# Nanobody mutations against a Marinimicrobia T9SS sorting domain protein

The target was a T9SS type A sorting domain-containing protein from a Marinimicrobia bacterium.

Target sequence: MITRQSDHYNYPLNILVGSPDYVLAKTEELIAQLPESFTLGQNYPNPFNPETNIPFTVALPSYVQISIYNLLGQKVVNLESRWFDMGQYNVRWNGKDAQGNQLSTGVYIYSLESPEFRKAKKLILVK

Starting nanobody (both chains numbered sequentially): EVQLVESGGGLVQPGGSLRLSCAASGFTVSKYIIAWFRQAPGKEREGVSGIWNGIDLEYYADSVKGRFTISSDNAKNTVYLQMNSLRPEDTAVYYCARGRPDSFGFSSPSLFDYWGKGTLVTVSS

Folding the sequences together gives this model.
Amino acid sequence: MITRQSDHYNYPLNILVGSPDYVLAKTEELIAQLPESFTLGQNYPNPFNPETNIPFTVALPSYVQISIYNLLGQKVVNLESRWFDMGQYNVRWNGKDAQGNQLSTGVYIYSLESPEFRKAKKLILVK
Amino acid sequence: EVQLVESGGGLVQPGGSLRLSCAASGFTVSKYIIAWFRQAPGKEREGVSGIWNGIDLEYYADSVKGRFTISSDNAKNTVYLQMNSLRPEDTAVYYCARGRPDSFGFSSPSLFDYWGKGTLVTVSS
């Protein structure tokens, strides 16, 4: 069983301390790193065995779901279902459904769904 | 208004071929999942094939894989189903359907919001 873990690049601006010049310079650096739009990236590796990474970006604090569907339209697993701050993220998937069962070799659909943004792409699981 | 009009059905001998057309109006086919379903007498409507140009994905049910080919002509706003090596069990009314904007799949009728009236395909000697 693989415990999923998100990577993200969120820099909380409200904890910066230092001289005014340092805070301004660091604040400008952090703002330049924030994503300008939501994105759903191509998973890598693709095809994959046994794990893949799904990169995505969040442009506004939002409730985000990252889900996997089979081609019949059935959701086979939620990889993320929570609030995300603005940032860049990466979620890992091990090719297993919500019950921990290994899915078959084939094409699946992965999605990012939020009130502001909705996108899907395909991935290829091989054994 | 959104419309889907199927054509190309008919009577054909086993092993024969037919090409079904789904002419769409009121929307752009390349922006939606478009799928073919079929319903034989006494059976539930089942997914046959679908195309999702937005992510370059085509779907085929196991029963038709290798025999049927889905394609689109975006300039004509039309989706085609080429059916080869037809069998008596392919006899059904074939429907073209448009996927709901918020759904991701090819085979469940509940994922589709607009349907054509269907075209009858009969495979018989």
């Amino acid at each position: 069983m693989i415990t999923r873990q998100s990577d993200h690049y969120n820099y909380p601006l409200n904890i910066l301390v230092g001289s005014p010049d340092y805070v301004l310079a660091k604040t400008e650096e952090l703002i330049a790193q924030l994503p300008e739009s939501f994105t759903l990236g191509q998973n890598y590796p693709n095809p994959f065995n046994p794990e893949t990474n799904i990169p995505f970006t969040v442009a506004l604090p939002s409730y985000v779901q990252i889900s996997i569907y089979n081609l019949l339209g059935q959701k086979v697993v939620n990889l993320e279902s929570r609030w995300f701050d603005m940032g860049q993220y990466n979620v890992r998937w091990n090719g297993k459904d919500a019950q921990g069962n290994q899915l078959s070799t084939g094409v699946y659909i992965y999605s990012l769904e939020s009130p502001e943004f909705r996108k899907a792409k395909k991935l290829i699981l091989v054994k | 208004e959104v419309q889907l009009v199927e054509s190309g059905g008919g009577l054909v001998q086993p092993g024969g071929s037919l090409r079904l057309s789904c002419a769409a109006s009121g929307f752009t086919v390349s922006k939606y999942i478009i799928a073919w379903f079929r319903q034989a007498p006494g059976k539930e409507r089942e997914g046959v094939s679908g195309i999702w140009n937005g992510i370059d994905l085509e779907y085929y049910a196991d029963s038709v894989k290798g025999r049927f080919t889905i394609s689109s002509d975006n300039a004509k706003n039309t989706v085609y189903l080429q059916m080869n090596s037809l069998r008596p069990e392919d006899t059904a009314v074939y429907y073209c359907a448009r996927g709901r904007p918020d759904s991701f799949g090819f085979s469940s009728p509940s994922l589709f919001d607009y349907w054509g009236k269907g075209t009858l395909v009969t495979v018989s000697s």

All structures and mutation effects here were computed by a model, not measured.

## Trial 1: Ser103Gly

Glycine in place of the nanobody's Ser103 was predicted to strengthen binding. Neither residue made steady contact with the target from this CDR3 position, so contacts did not explain the gain, though glycine may have eased the loop's bend. This became the working design.

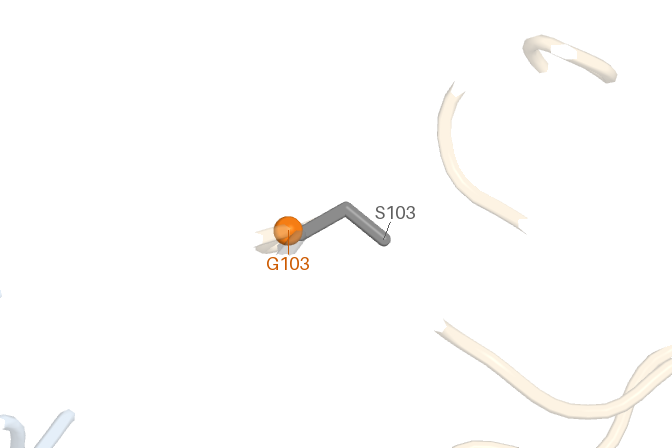
Glycine in place of Ser103, with no target residue near enough to draw; close-ups show old side chains gray, new ones orange and target residues blue. Only one of the repeated predictions is pictured each time, with dashes for its possible hydrogen bonds; only those that persist from model to model count as bonds in the text.

## Trial 2: Leu57Trp and Gly105Val

Tryptophan in place of Leu57, with valine in place of Gly105, was predicted to weaken binding sharply. The model could no longer place the nanobody reliably. In CDR2, Leu57 had rested against the target's Leu71, Ile109 and Lys122, while CDR3's Gly105 had grazed Leu71, Leu72, Gly73 and Ile109. Either larger residue could have crowded the interface, and both were dropped.

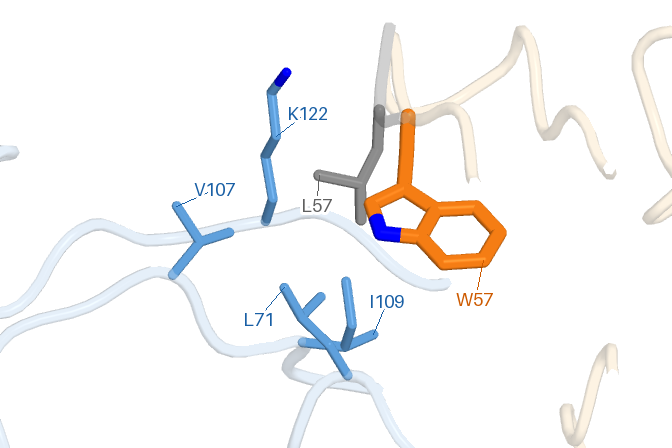
Tryptophan in place of Leu57, with target Leu71, Val107, Ile109 and Lys122.

## Trial 3: Asp102Tyr

With tyrosine in place of Asp102 in CDR3, the nanobody was less likely to bind, by the model. Aspartate had only brushed the target's Glu113 and Arg118, whereas tyrosine packed against Arg118. That contact perhaps failed to compensate for losing a negative charge near the arginine, and Asp102 stayed.

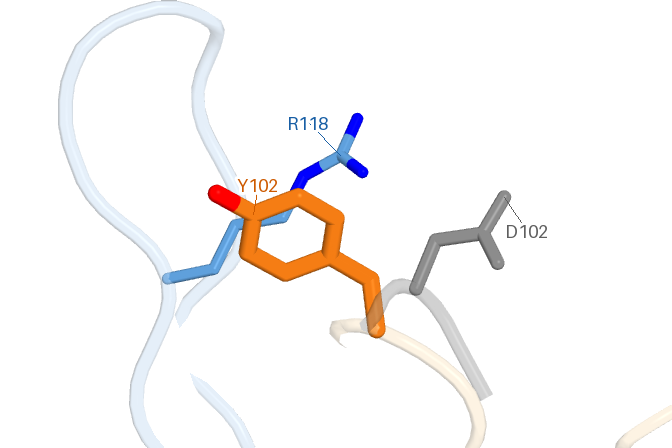
Tyrosine in place of Asp102, beside target Arg118.

## Trial 4: Asp56Ile and Asp102Phe

Predicted binding fell steeply with isoleucine in place of Asp56 and phenylalanine in place of Asp102. No dependable complex emerged. CDR2's Asp56 had made a backbone hydrogen bond with the target's Lys122, and Asp102 had sat near Arg118. Removing acids beside basic residues plausibly hurt, though the two effects could not be separated. Neither mutation was kept.

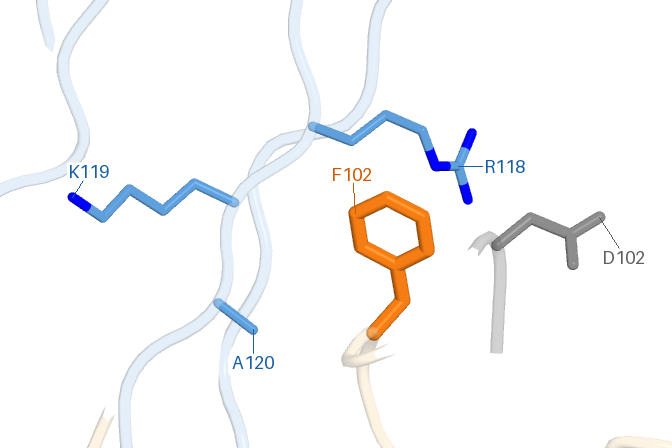
Phenylalanine in place of Asp102, overlaid on the earlier pose, with target Arg118, Lys119 and Ala120.

## Trial 5: Ile55Phe

Phenylalanine in place of Ile55 made binding much less likely, by the model, and left the pose uncertain. This CDR2 isoleucine had leaned on Lys121 in a target strand. Lysine's hydrocarbon stem can support a nonpolar neighbor, but a broad, rigid ring may not have fitted there. Ile55 remained.

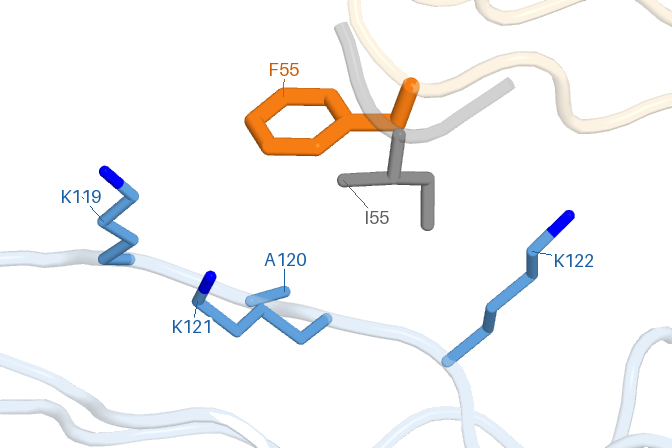
Phenylalanine in place of Ile55, overlaid on the earlier pose, with target Lys119, Ala120, Lys121 and Lys122.

## Trial 6: Phe104Val and Ser107Ala

Together, valine in place of Phe104 and alanine in place of Ser107 were predicted to boost binding. Phenylalanine had spread across the target's Tyr69, Ser111, Glu113 and Ala120; valine instead met Tyr69 and Ile109, a compact hydrophobic pairing. Alanine preserved serine's packing against target Leu72 and added a backbone-to-backbone hydrogen bond with it.

The smaller side chains may have let CDR3 settle closer, but neither could be credited alone. Both entered the working design.

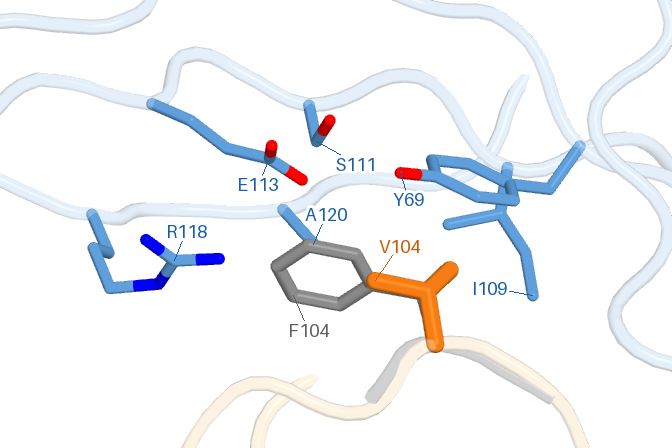
Valine in place of Phe104, with target Tyr69, Ile109, Ser111, Glu113, Arg118 and Ala120.

## Trial 7: Ser108Leu

The nanobody became more likely to bind, by the model, with leucine in place of Ser108. Leucine retained serine's backbone hydrogen bond to target Leu72 and added packing against Gly73 and Gln74 in the same loop.

Elsewhere, the nanobody's Leu57 reached target Val107, and its Phe106 gained a backbone hydrogen bond with Leu72. Covering the loop with a larger nonpolar side chain apparently helped seat the wider interface. Leu108 was carried forward.

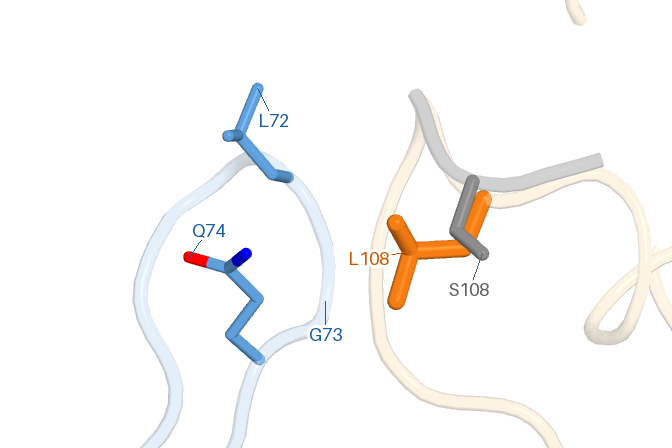
Leucine in place of Ser108, with target Leu72, Gly73 and Gln74.

## Trial 8: Tyr59Val and Gly105Val

Valine in place of both Tyr59 and Gly105 was predicted to diminish binding greatly. The model found no convincing arrangement. CDR2's Tyr59 had covered the target's Leu71 and Leu72, which valine might have been too short to reach, while a side chain at 105 might have clashed with that loop. The pair was discarded, with the cause unresolved.

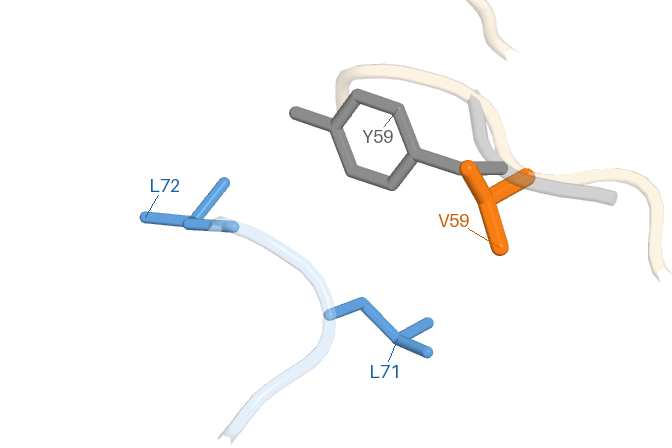
Valine in place of Tyr59, overlaid on the earlier pose, with target Leu71 and Leu72.

## Trial 9: Leu57Val and Ala107Met

A large loss in predicted binding followed valine in place of Leu57 and methionine in place of Ala107. Valine still touched target Leu71 and Lys122 but lost Val107 and Ile109. Methionine merely kept alanine's contacts with Leu72.

The nanobody's Ile55 picked up target Ile109, but its Leu108 lost the Leu72 hydrogen bond and the Gln74 packing. A poorly filled hydrophobic patch, a displaced CDR3, or both could have been responsible. The working design stood.

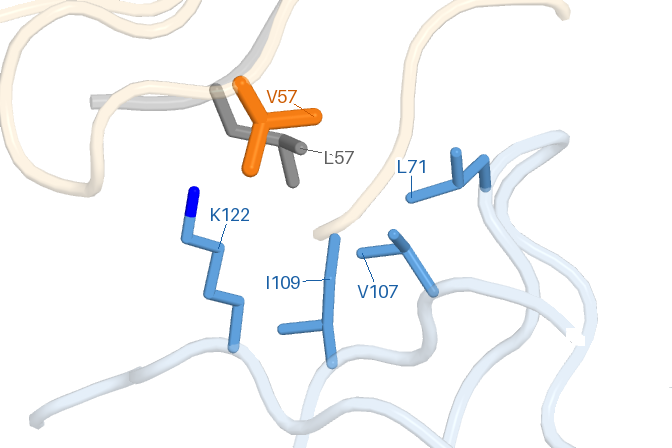
Valine in place of Leu57, with target Leu71, Val107, Ile109 and Lys122.

## Trial 10: Val104Glu and Leu108Ser

Glutamate in place of Val104, combined with serine in place of Leu108, left the nanobody far less likely to bind, by the model. Its position became unreliable. Glutamate put a charge where valine had met target Tyr69 and Ile109, and serine undid the earlier gain at Gly73 and Gln74. Both were set aside.

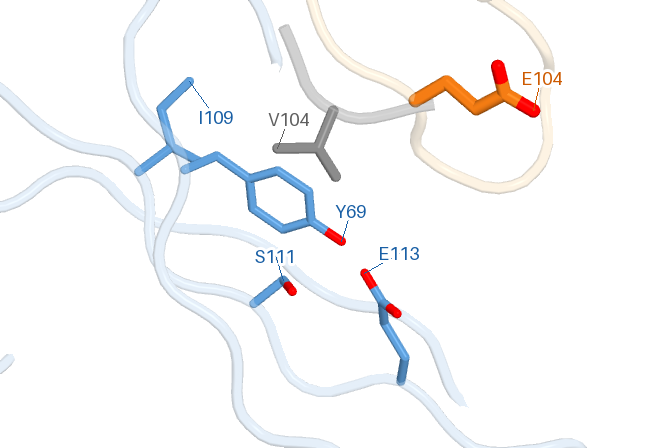
Glutamate in place of Val104, overlaid on the earlier pose, with target Tyr69, Ile109, Ser111 and Glu113.

## Trial 11: Asp102Trp and Leu108Gln

Tryptophan in place of Asp102 and glutamine in place of Leu108 were predicted to weaken binding. Tryptophan lay against target Arg118, as aspartate by then did, but without the complementary charge. Glutamine hydrogen-bonded to the backbone of target Leu72 and Gly73 but lacked leucine's packing, and the nanobody's Phe106 lost its bond to Leu72. Either mutation could have caused the decline, and neither was retained.

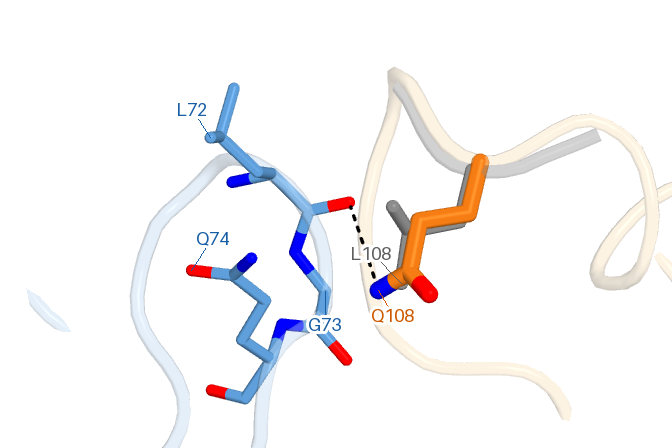
Glutamine in place of Leu108, with target Leu72, Gly73 and Gln74.

## Trial 12: Tyr59Phe

Phenylalanine in place of Tyr59 was predicted to diminish binding severely. The model lost confidence in the complex although only a hydroxyl had been removed. Tyrosine's packing against target Leu71 and Leu72 did not explain this, since phenylalanine offers the same ring. Tyr59 stayed.

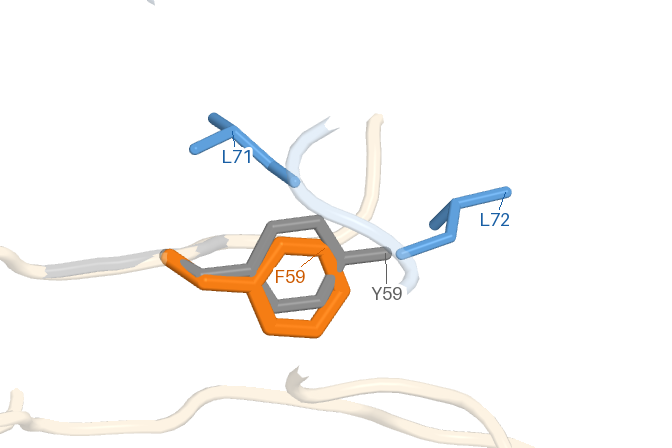
Phenylalanine in place of Tyr59, overlaid on the earlier pose, with target Leu71 and Leu72.

## Trial 13: Asp56Tyr and Gly105Ser

With tyrosine in place of Asp56 and serine in place of Gly105, binding was predicted to be much weaker. No clear pose remained. Asp56 had by then formed a salt bridge with target Lys122, which tyrosine could not supply, and even serine might have crowded position 105. Both were dropped. Every variant lacking Gly105 had fared badly, though always with a second mutation.

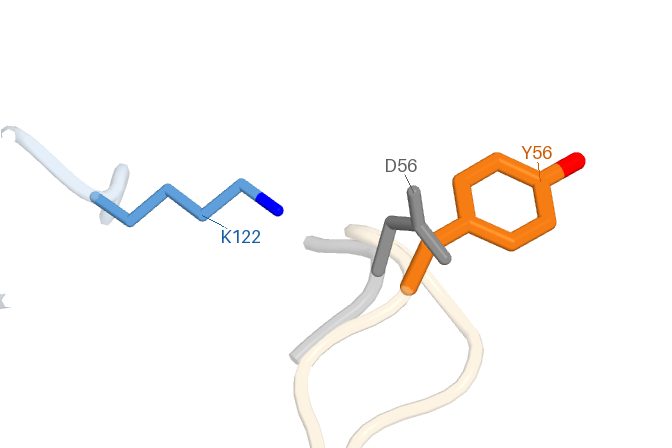
Tyrosine in place of Asp56, overlaid on the earlier pose, beside target Lys122.

## Trial 14: Val104Glu

On its own, glutamate in place of Val104 made binding far less likely, by the model. The nanobody again had no trustworthy placement, so this mutation was damaging even with Leu108 intact. Burying a carboxylate against target Tyr69 and Ile109, near the like-charged Glu113, was probably costly. Val104 was kept.

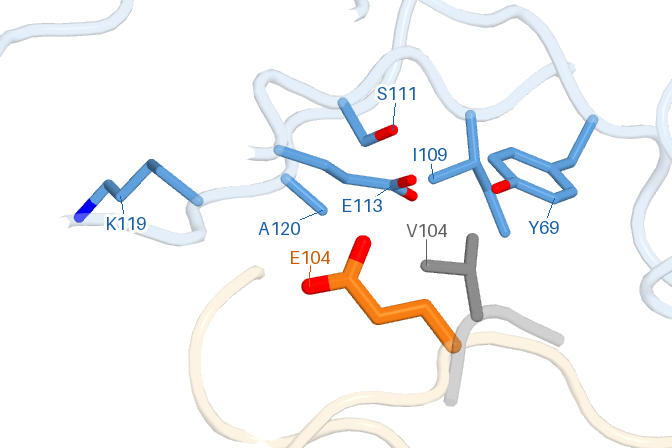
Glutamate in place of Val104, overlaid on the earlier pose, with target Tyr69, Ile109, Ser111, Glu113, Lys119 and Ala120.

## Trial 15: Trp52Ile

Predicted binding dropped sharply with isoleucine in place of Trp52, and the docking became doubtful. This CDR2 tryptophan had spanned the target's Ile109 and Ala120. Isoleucine, though also hydrophobic, probably lacked the area to cover both strands. Trp52 remained.

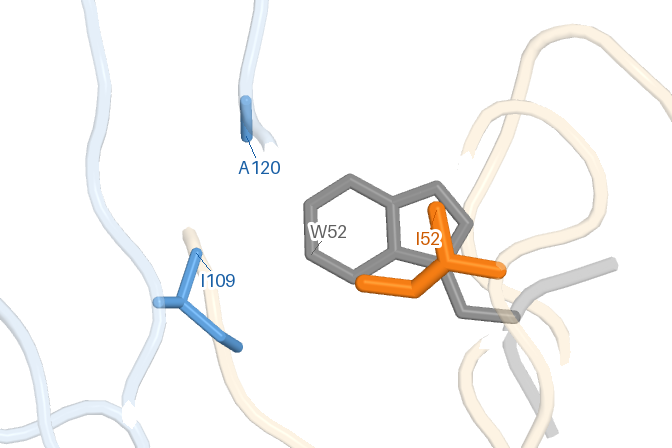
Isoleucine in place of Trp52, with target Ile109 and Ala120.

## Trial 16: Asp56Glu

Glutamate in place of Asp56 left predicted binding essentially unchanged. It preserved the backbone hydrogen bond with target Lys122 but lost the salt bridge, suggesting that the bridge was dispensable, at least with an acid still present. The working design kept aspartate.

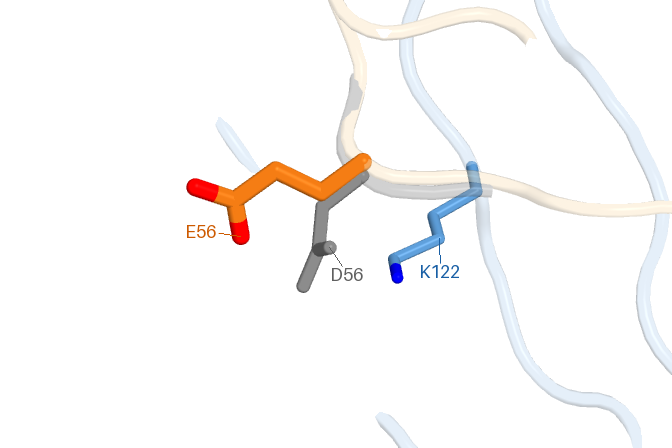
Glutamate in place of Asp56, beside target Lys122.

## The final design

The best design came from trial 7 and carried Gly103, Val104, Ala107 and Leu108, all in CDR3. It had a confidently modelled interface and was far more likely to bind than the starting nanobody, by the model.

Final sequence: EVQLVESGGGLVQPGGSLRLSCAASGFTVSKYIIAWFRQAPGKEREGVSGIWNGIDLEYYADSVKGRFTISSDNAKNTVYLQMNSLRPEDTAVYYCARGRPDGVGFALPSLFDYWGKGTLVTVSS

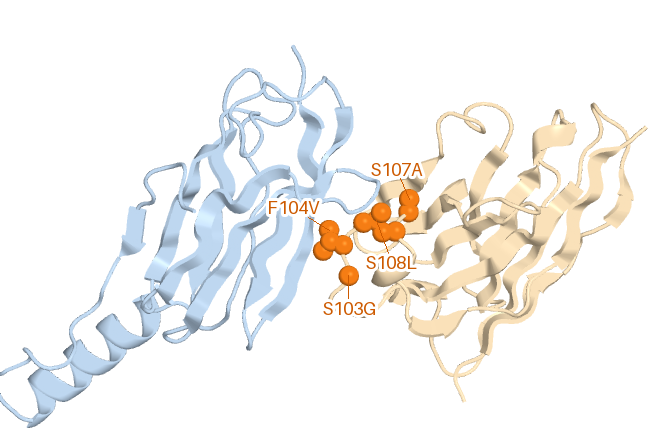
The final complex, with the target pale blue, the nanobody pale orange and side chains differing from the start as orange spheres.

## What the predictions favored against this target

On the target's strands, the predictions favored well-fitted hydrophobic residues: the nanobody's Trp52 over Ile109 and Ala120, Ile55 against Lys121, Leu57 reaching Val107 and Ile109, and Val104 against Tyr69 and Ile109.

Along the target loop from Leu71 to Gln74, they favored backbone hydrogen bonds from the nanobody's Phe106, Ala107 and Leu108, with Tyr59 covering the leucines and Leu108 covering Gly73 and Gln74. Glycine was preferred to serine at 103 and remained the cautious choice at 105.

Acids suited the nanobody positions facing basic target residues: aspartate or glutamate at 56 near Lys122, and aspartate at 102 near Arg118. The clearest things to avoid were glutamate at 104, aromatic rings at 55 or 102, shrinking Trp52 and removing the hydroxyl of Tyr59.